Side-chain replacements in a nanobody against a PadR domain

The target was the transcription regulator PadR N-terminal domain-containing protein.

Target sequence: MGNSKLYRGSLHTIILKLLEEHGKMYGYEITQKVKEITKGELNITEGALYPALHKLEAEELLDVEIAKVENRLRKYYKLTEKGSIETESKLKELEEYIRNMHTLVNAKWSI

Starting nanobody, numbered sequentially along the chain like the target: EVQLVESGGGLVQAGGSLRLSCVASGINIKDGFMAWYRQPPGNERDWVATIFGGTTLYADSVKGRFTVSRDNAKNTLYLQMNSLEPEDTATYYCWDEYREIWGQGTLVTVSS

The two are predicted to dock like this:
């Protein structure tokens, strides 16, 4: 489901994870990969994506590279060294969150 | 609806000048990644100039003659073309990288 509330606050981590896995990507490529991985259930809009990319770049977690591909200039994003460290940290936090939610949903608490 | 609409093309003598405009609607071009491309008759579409943030980039063939700029209040991208040559004859297109959309194009013809 494309429920933005469930994905709120995770957009930065999603971007960082994709860049860790795939190396450099341009913005449209990021939206398409997310749609592909989630089988169309998560659709990141340009209005959400580019402010997030700008913030991550301003925090020095991303670098930008301009490259010519298929007769076009593209603005690529990639992790800095700081960005790679932050990605590892955020993924640990997300994994712990998921594990805790799984426990809570499946727990048989005091009856 | 998202649209880019170019204007300002026409017939001009070699050595002349033209200013092209690209009016955006449905999007805000502030801090965008915007570009001009051109397609000479019978040829592929070629990159001309790019603007993003405070950075401008130009193809070697137009450096020193063309200037890309934008007016955020009018949501308009410009291409000032000076010292025009017959080789500059082409349909000029506005491009928004972030949304991957093209304008309809405006024809520039430079006669000798």
């Amino acid at each position: 489901m494309g429920n933005s509330k469930l994905y709120r606050g995770s957009l930065h981590t999603i971007i960082l994870k994709l860049l860790e896995e795939h190396g450099k990507m341009y913005g449209y490529e990021i939206t398409q990969k997310v749609k592909e991985i989630t089988k169309g259930e998560l659709n990141i809009t340009e209005g959400a994506l580019y402010p997030a990319l700008h913030k991550l770049e301003a925090e020095e977690l991303l670098d930008v590279e301009i490259a010519k591909v298929e007769n076009r200039l593209r603005k690529y994003y990639k992790l800095t060294e700081k960005g790679s460290i932050e990605t590892e940290s955020k993924l640990k936090e997300l994994e712990e969150y998921i594990r805790n939610m799984h426990t809570l949903v499946n727990a048989k608490w005091s009856i | 609806e998202v649209q880019l609409v170019e204007s300002g093309g026409g017939l001009v003598q070699a050595g002349g000048s033209l200013r092209l405009s690209c009016v955006a609607s449905g999007i805000n071009i502030k801090d965008g990644f915007m570009a001009w491309y051109r397609q000479p008759p019978g040829n592929e579409r070629d990159w001309v100039a790019t603007i993003f943030g405070g950075t401008t980039l130009y193809a070697d063939s137009v450096k020193g003659r063309f200037t890309v700029s934008r007016d955020n209040a009018k949501n308009t991208l410009y291409l000032q073309m000076n010292s025009l040559e017959p080789e500059d004859t082409a349909t000029y297109y506005c491009w928004d990288e972030y949304r991957e959309i093209w304008g309809q194009g405006t024809l520039v013809t430079v006669s000798s």

Every structure and outcome here was predicted by a model, and none has been tested experimentally.

The first candidate carried E100D, in the nanobody's CDR3. The starting design had no reliable placement on the target, so we cannot say what E100 touched. The predicted binding outcome, compared with that design, was a gain. D100 lay against the target's Y28 and formed salt bridges with its R72 and R74. The shorter side chain probably held the same negative charge in a better place between the arginines. This candidate became the parent.

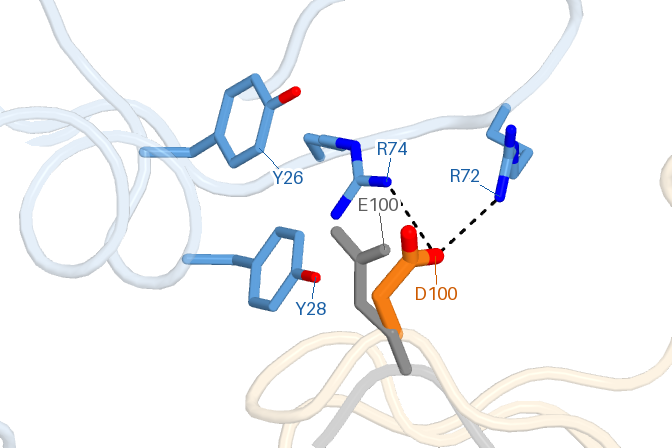
E100D is shown with target Y28, R72 and R74, with the old side chain gray, the new one orange and target residues blue, as in all the close-ups. Each close-up shows one of several predicted models, with close polar atoms joined by dashes; the text follows the consensus of the predictions, so the two can differ.

Next came Y98F, also in CDR3. The tyrosine rested on the target's Y50, hydrogen bonded to that residue's backbone and made another hydrogen bond to H54. The replacement likely disfavored complex formation, and strongly. The model could no longer place the nanobody with confidence. Phenylalanine lacks only the hydroxyl, so this parent's pose may have depended on that group's hydrogen bonding.

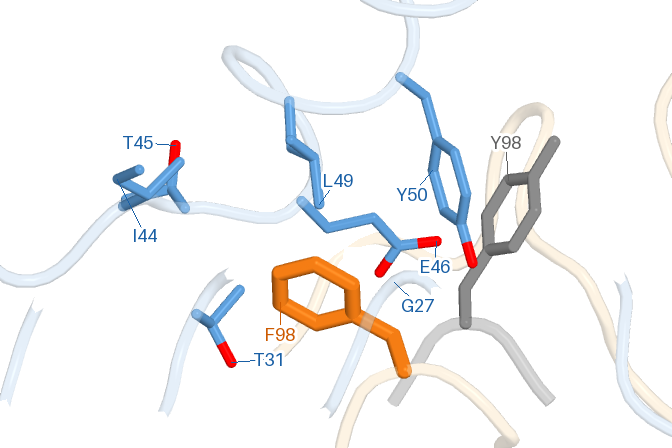
Y98F is shown with target T31, E46, L49 and Y50.

E97D shortened the neighboring CDR3 glutamate, which lay along the target's R74 and made a salt bridge with it. This variant's predicted affinity for the target decreased sharply, and no dependable pose remained. The shortening that helped at position 100 did not transfer here, presumably because this carboxylate needed its full reach.

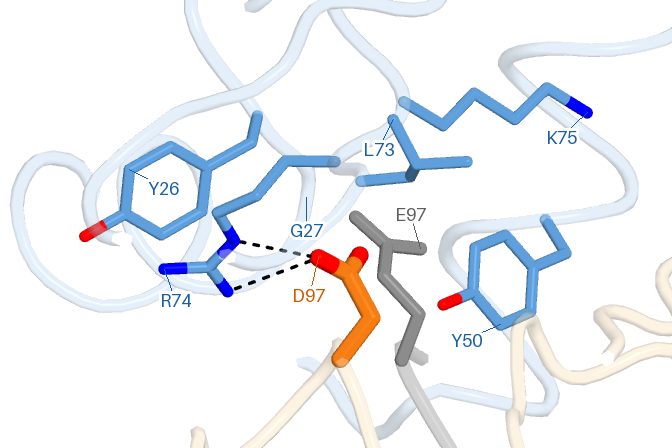
E97D is shown with target Y26, R74 and K75.

D100H put a histidine where the aspartate had touched the target's Y28 and paired with R72 and R74. The modelled interaction lost much of its strength against the parent, and the placement became uncertain. A bulkier, mostly neutral ring was probably a poor partner for the positively charged arginines.

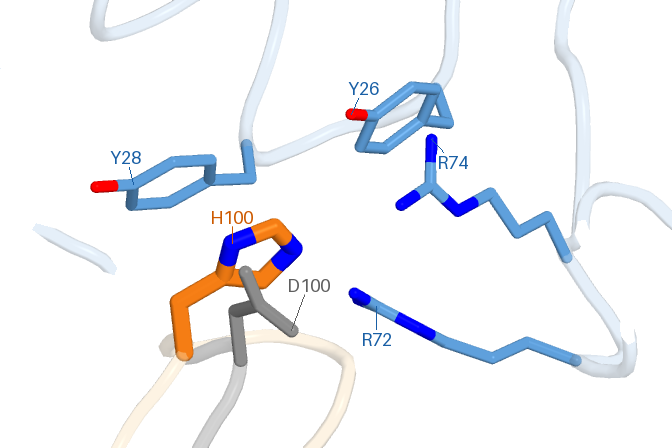
D100H is shown with target Y28, R72 and R74.

In CDR1, D31T replaced an aspartate that only grazed the target's H54. The variant was predicted to be a weaker binder than the parent. It also lacked a trustworthy pose, which the loss of so faint a contact does not explain.

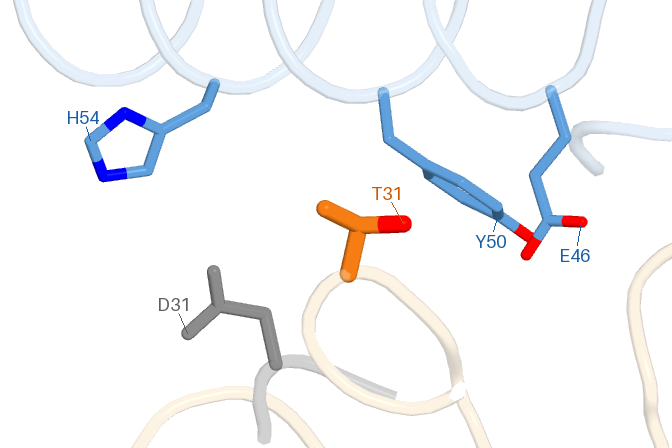
D31T is shown with target E46, Y50 and H54.

Y98L returned to the CDR3 tyrosine that engaged the target's Y50 and H54. Against the parent, the computed binding outcome was a large loss, with no settled pose. Leucine is hydrophobic, but it offers neither a flat ring nor a hydroxyl, and this parent seemed to need the whole tyrosine.

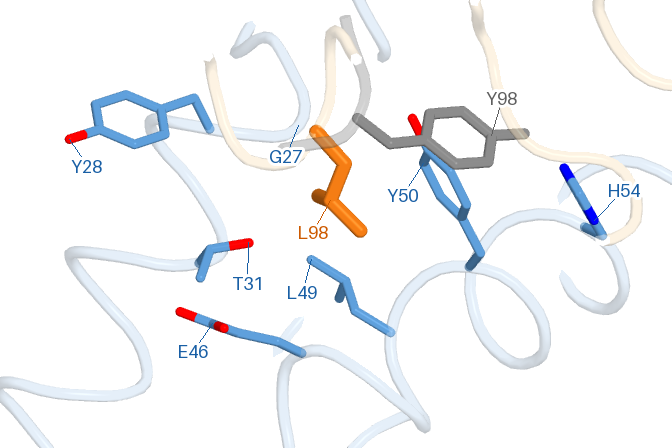
Y98L is shown with target Y28, Y50 and H54.

W95E exchanged the tryptophan at the base of CDR3, which lay against the target's R72 and R74, for a glutamate. The prediction was that this heavily disfavored complex formation. No convincing pose emerged. An acid might seem a natural partner for arginines, but they also stack well on aromatic rings, and the broad indole surface was probably what mattered here.

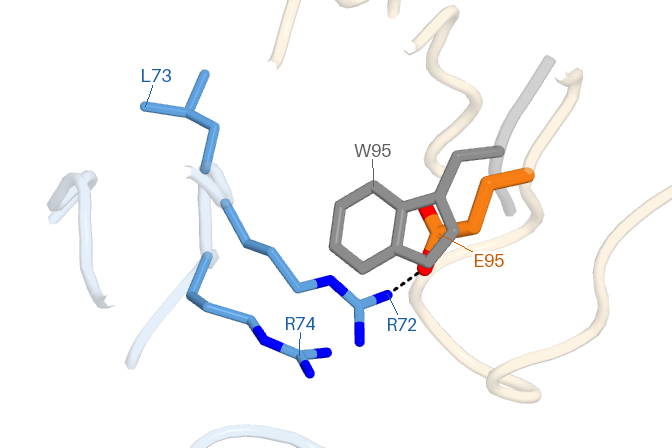
W95E is shown with target R72, L73 and R74.

F52D moved to CDR2, where the phenylalanine made a hydrophobic contact with the target's I66. The variant's expected affinity increased. D52 sat against the target's H54 and K75, hydrogen bonding to the histidine and forming a salt bridge with the lysine. Those polar partners apparently outweighed both the lost I66 contact and the like charge of the target's E57 nearby.

The rest of the interface shifted too. The nanobody's W95 reached L73, and its E97 traded the R74 salt bridge for a hydrogen bond to that residue's backbone. Its Y98 lost the bond to the Y50 backbone, and its D96 came close to another acid, the target's E46. This candidate, carrying E100D and F52D, became the parent.

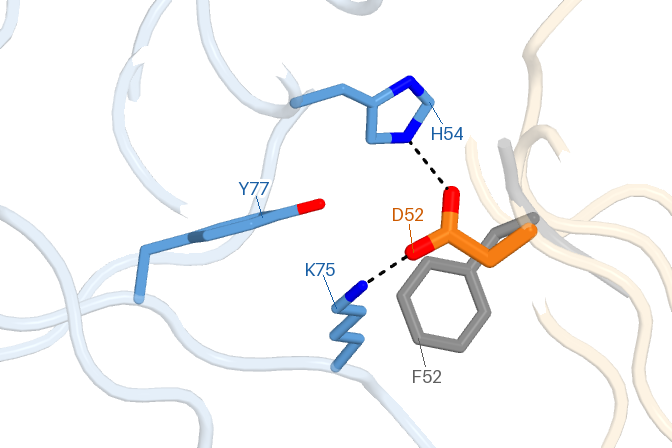
F52D is shown with target H54, K75 and Y77, with the old binder laid onto the new pose.

E97Q removed the charge from a glutamate that now lay along the target's R74 and hydrogen bonded to the backbone at R74 and K75. The predicted interaction fell far below the parent's in strength. Q97 touched Y26, R74 and K75 and kept the K75 backbone bond, but lost the one to R74. Taken with E97D, this suggested that the position needed both length and negative charge, even without a direct salt bridge.

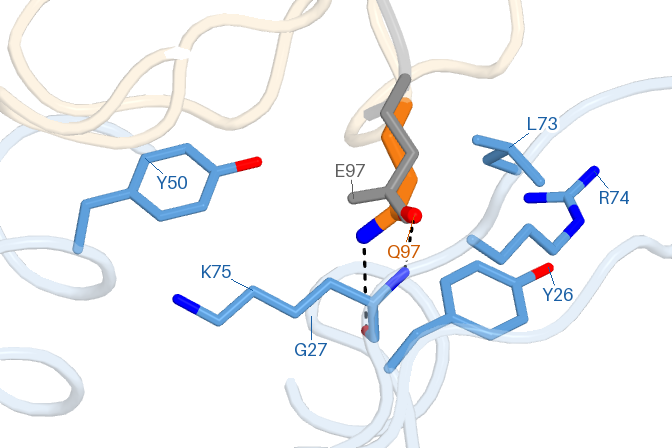
E97Q is shown with target Y26, R74 and K75.

D100E restored the original glutamate, in place of an aspartate that leaned on the target's R72 and bridged to both R72 and R74. This variant was modelled as a much weaker binder than the parent. E100 engaged only R74, and the nanobody's W95 lost its contact with that arginine. The extra methylene likely carried the charge out of position for pairing with both.

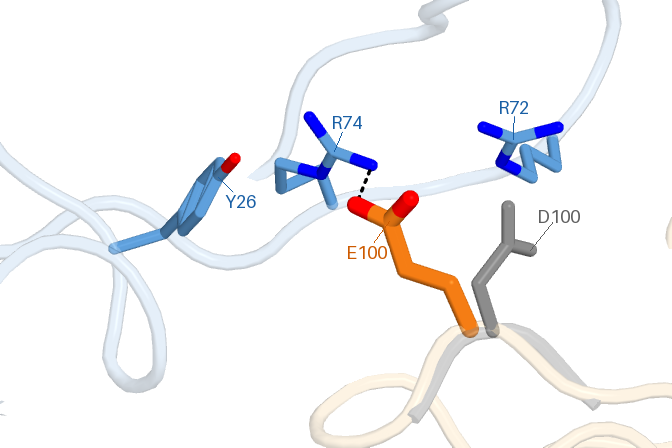
D100E is shown with target Y26, R72 and R74.

Y98W enlarged the CDR3 tyrosine, which in this parent nestled among the target's G27, Y28, T31, E46 and Y50 and hydrogen bonded to T31. The predicted binding outcome relative to the parent was a heavy loss. The model found no secure placement, perhaps because the indole was too large for this space between helices.

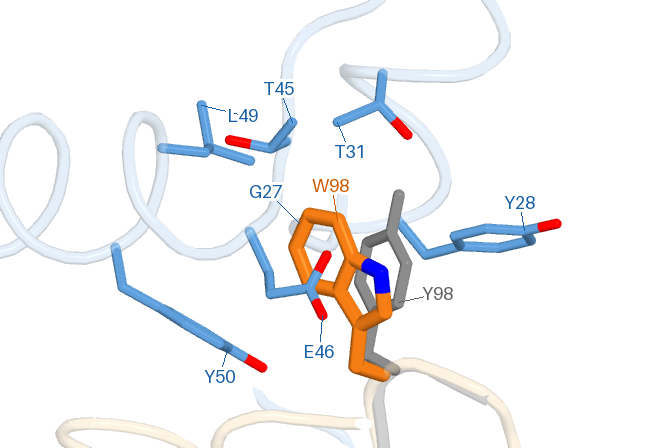
Y98W is shown with target Y28, T31, E46 and Y50.

D100N kept the size of the aspartate that bridged to the target's R72 and R74, but removed its charge. The replacement likely worked strongly against complex formation. N100 managed a hydrogen bond to R72, while the salt bridges disappeared and the nanobody's W95 slipped off R74. With the histidine and glutamate results, this pointed to a need for a side chain both short and acidic.

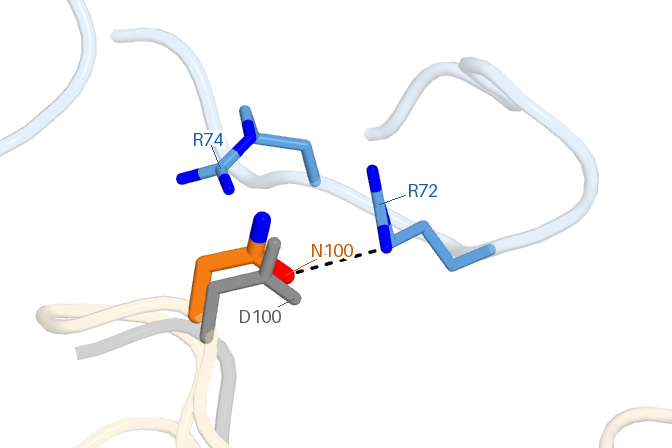
D100N is shown with target R72 and R74.

Y98F was then tried on the current parent, where the tyrosine lay between the target's Y28 and Y50 and hydrogen bonded to T31. Predicted affinity was roughly maintained. F98 lost that bond and settled against T31, T45, E46, L49 and Y50, while the nanobody's E97 gained a hydrogen bond to Y50 and a salt bridge with R74. The same replacement had been very costly earlier, so the anchoring from D52 may have made the hydroxyl dispensable. The parent kept its tyrosine.

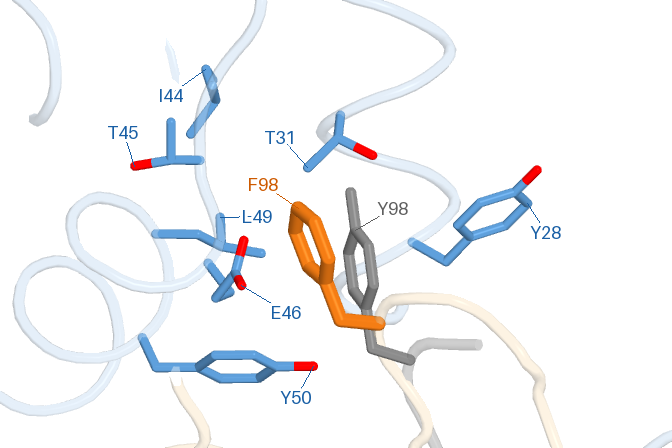
Y98F is shown with target T31, E46, L49 and Y50.

R99Y replaced a CDR3 arginine that formed a salt bridge with the target's E46. The computed interaction kept about the strength of the parent's. Y99 hydrogen bonded to E46 instead, and the nanobody's N28 gained a backbone hydrogen bond with the same residue. Neutral hydrogen bonds seemed able to stand in for the charge pair, but with no clear advantage, R99 stayed.

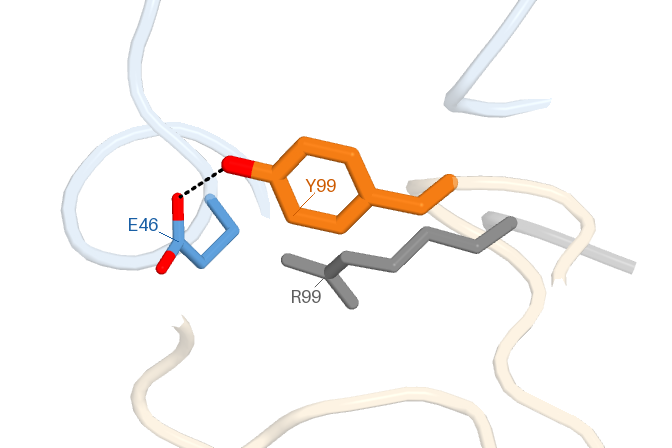
R99Y is shown with target E46.

G53D added a side chain to a CDR2 glycine that just brushed the target's H54. The variant was expected to bind more weakly than the parent. D53 made fuller contact with H54, so the contacts alone did not explain the loss. The loop may have needed the backbone freedom that glycine allows.

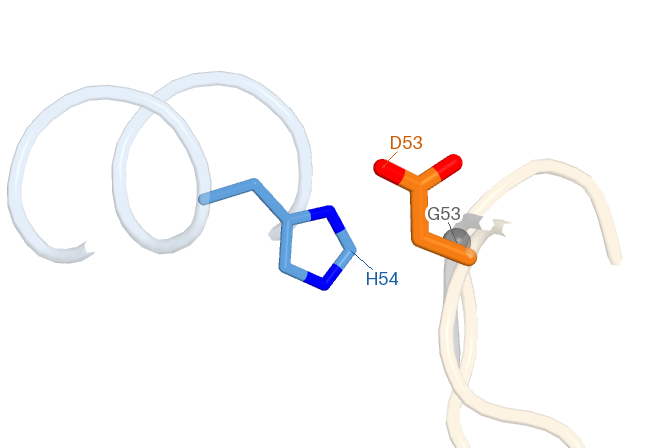
G53D is shown with target H54.

W95Y put a smaller aromatic in place of the CDR3 tryptophan, which now covered the target's R72, L73 and R74. With the parent as the comparison, the modelled binding outcome was a large loss. The nanobody had no well-defined position. Since glutamate had also done badly here, the full breadth of the indole was probably needed.

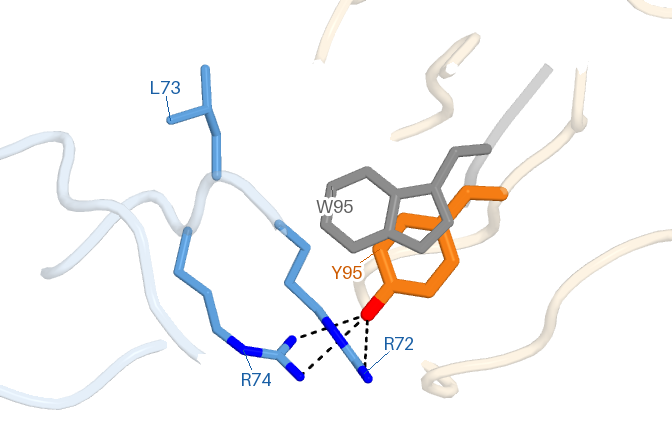
W95Y is shown with target R72, L73 and R74.

F33L, in CDR1, changed a phenylalanine that rested against the target's K75. The replacement likely favored complex formation. L33 kept the K75 contact. Elsewhere, the nanobody's E97 reached Y26, its D52 was no longer close to the like-charged E57, and its W95 left L73. The smaller hydrophobic side chain may have let the loops settle more comfortably around the lysine. This candidate became the parent, adding F33L to E100D and F52D.

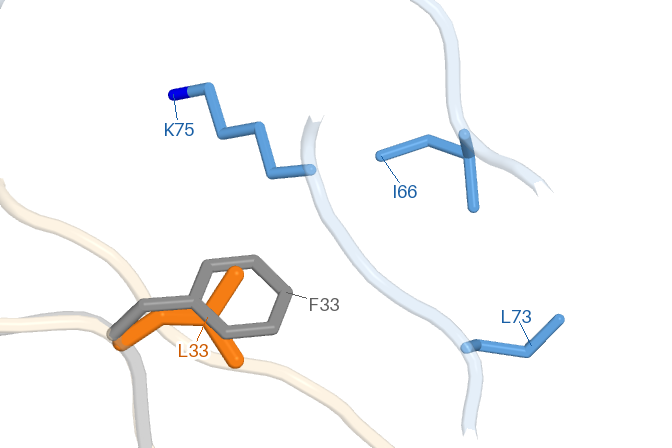
F33L is shown with target I66, L73 and K75.

Y98W was tried on this parent, whose tyrosine still touched the target's G27, Y28, T31, E46 and Y50 and hydrogen bonded to T31. Predicted affinity decreased steeply. This time there was a pose, in which W98 extended to T45 and L49 but lost G27 and the T31 bond. The nanobody's framework R45 also lost its backbone hydrogen bond with the target's N71. Accommodating the larger ring probably displaced the nanobody.

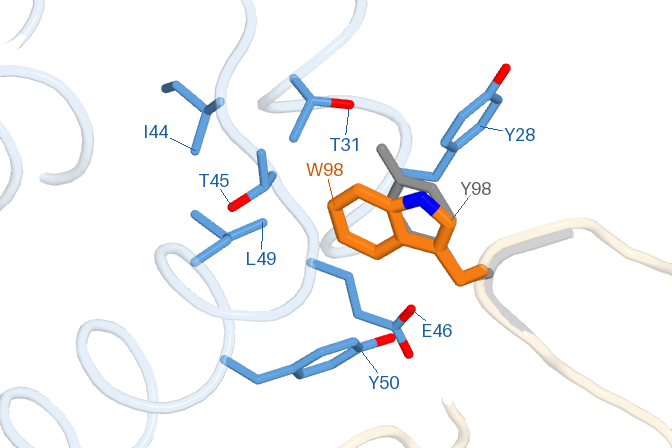
Y98W is shown with target T31, E46, L49 and Y50.

G53T placed a threonine at the CDR2 glycine on the fringe of the target's H54. The modelled interaction lost strength against the parent. T53 was in equally faint contact with H54, and the nanobody's E97 lost its contact with Y26. As with aspartate, a side chain here may have restricted a loop better served by glycine.

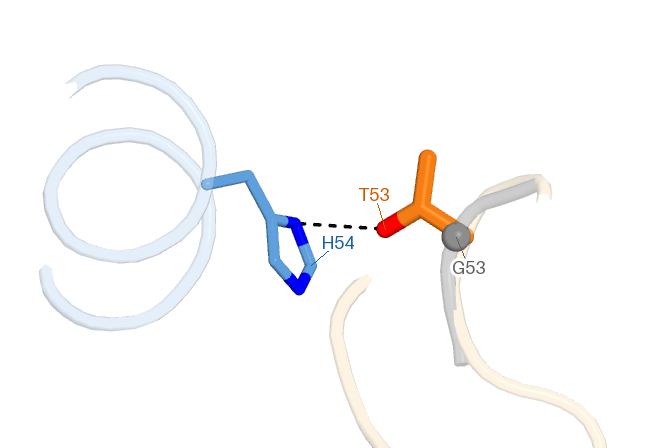
G53T is shown with target H54.

The best design was therefore the one carrying F33L, F52D and E100D. It was predicted to bind far better than the starting nanobody, and its interface was modelled with confidence.

Final sequence: EVQLVESGGGLVQAGGSLRLSCVASGINIKDGLMAWYRQPPGNERDWVATIDGGTTLYADSVKGRFTVSRDNAKNTLYLQMNSLEPEDTATYYCWDEYRDIWGQGTLVTVSS

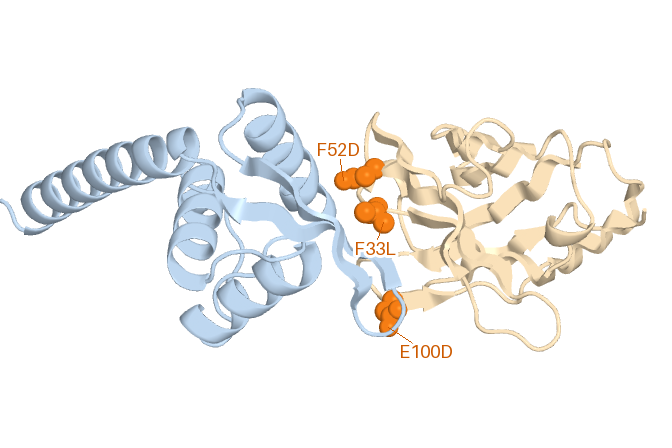
The whole final complex is shown with the target pale blue, the binder pale orange and the side chains that differ from the start as orange spheres.

So what did this target want? The predictions favored a binder built around its basic stretch from R72 to K75. That meant a short acid at binder position 100 to pair with R72 and R74, a tryptophan at 95 to lie against them, and a full-length glutamate at 97 to bond with the backbone at R74 and K75. An aspartate at 52 linked the target's K75 and H54, and leucine at 33 suited K75 better than phenylalanine did. The nanobody's framework Y37, R45, W47 and W102 also met the target from N71 to L73, although they were never varied.

Against the target's helices, the predictions favored tyrosine at binder position 98, with phenylalanine tolerated only once D52 was present. At 99, either arginine or tyrosine could partner the target's E46. They argued against tryptophan or leucine at 98, tyrosine or glutamate at 95, any change in length or loss of charge at 97 or 100, and replacing D31 with threonine or G53 with aspartate or threonine. Overall, they favored negative charge only where the side chain had the right reach and a suitable partner.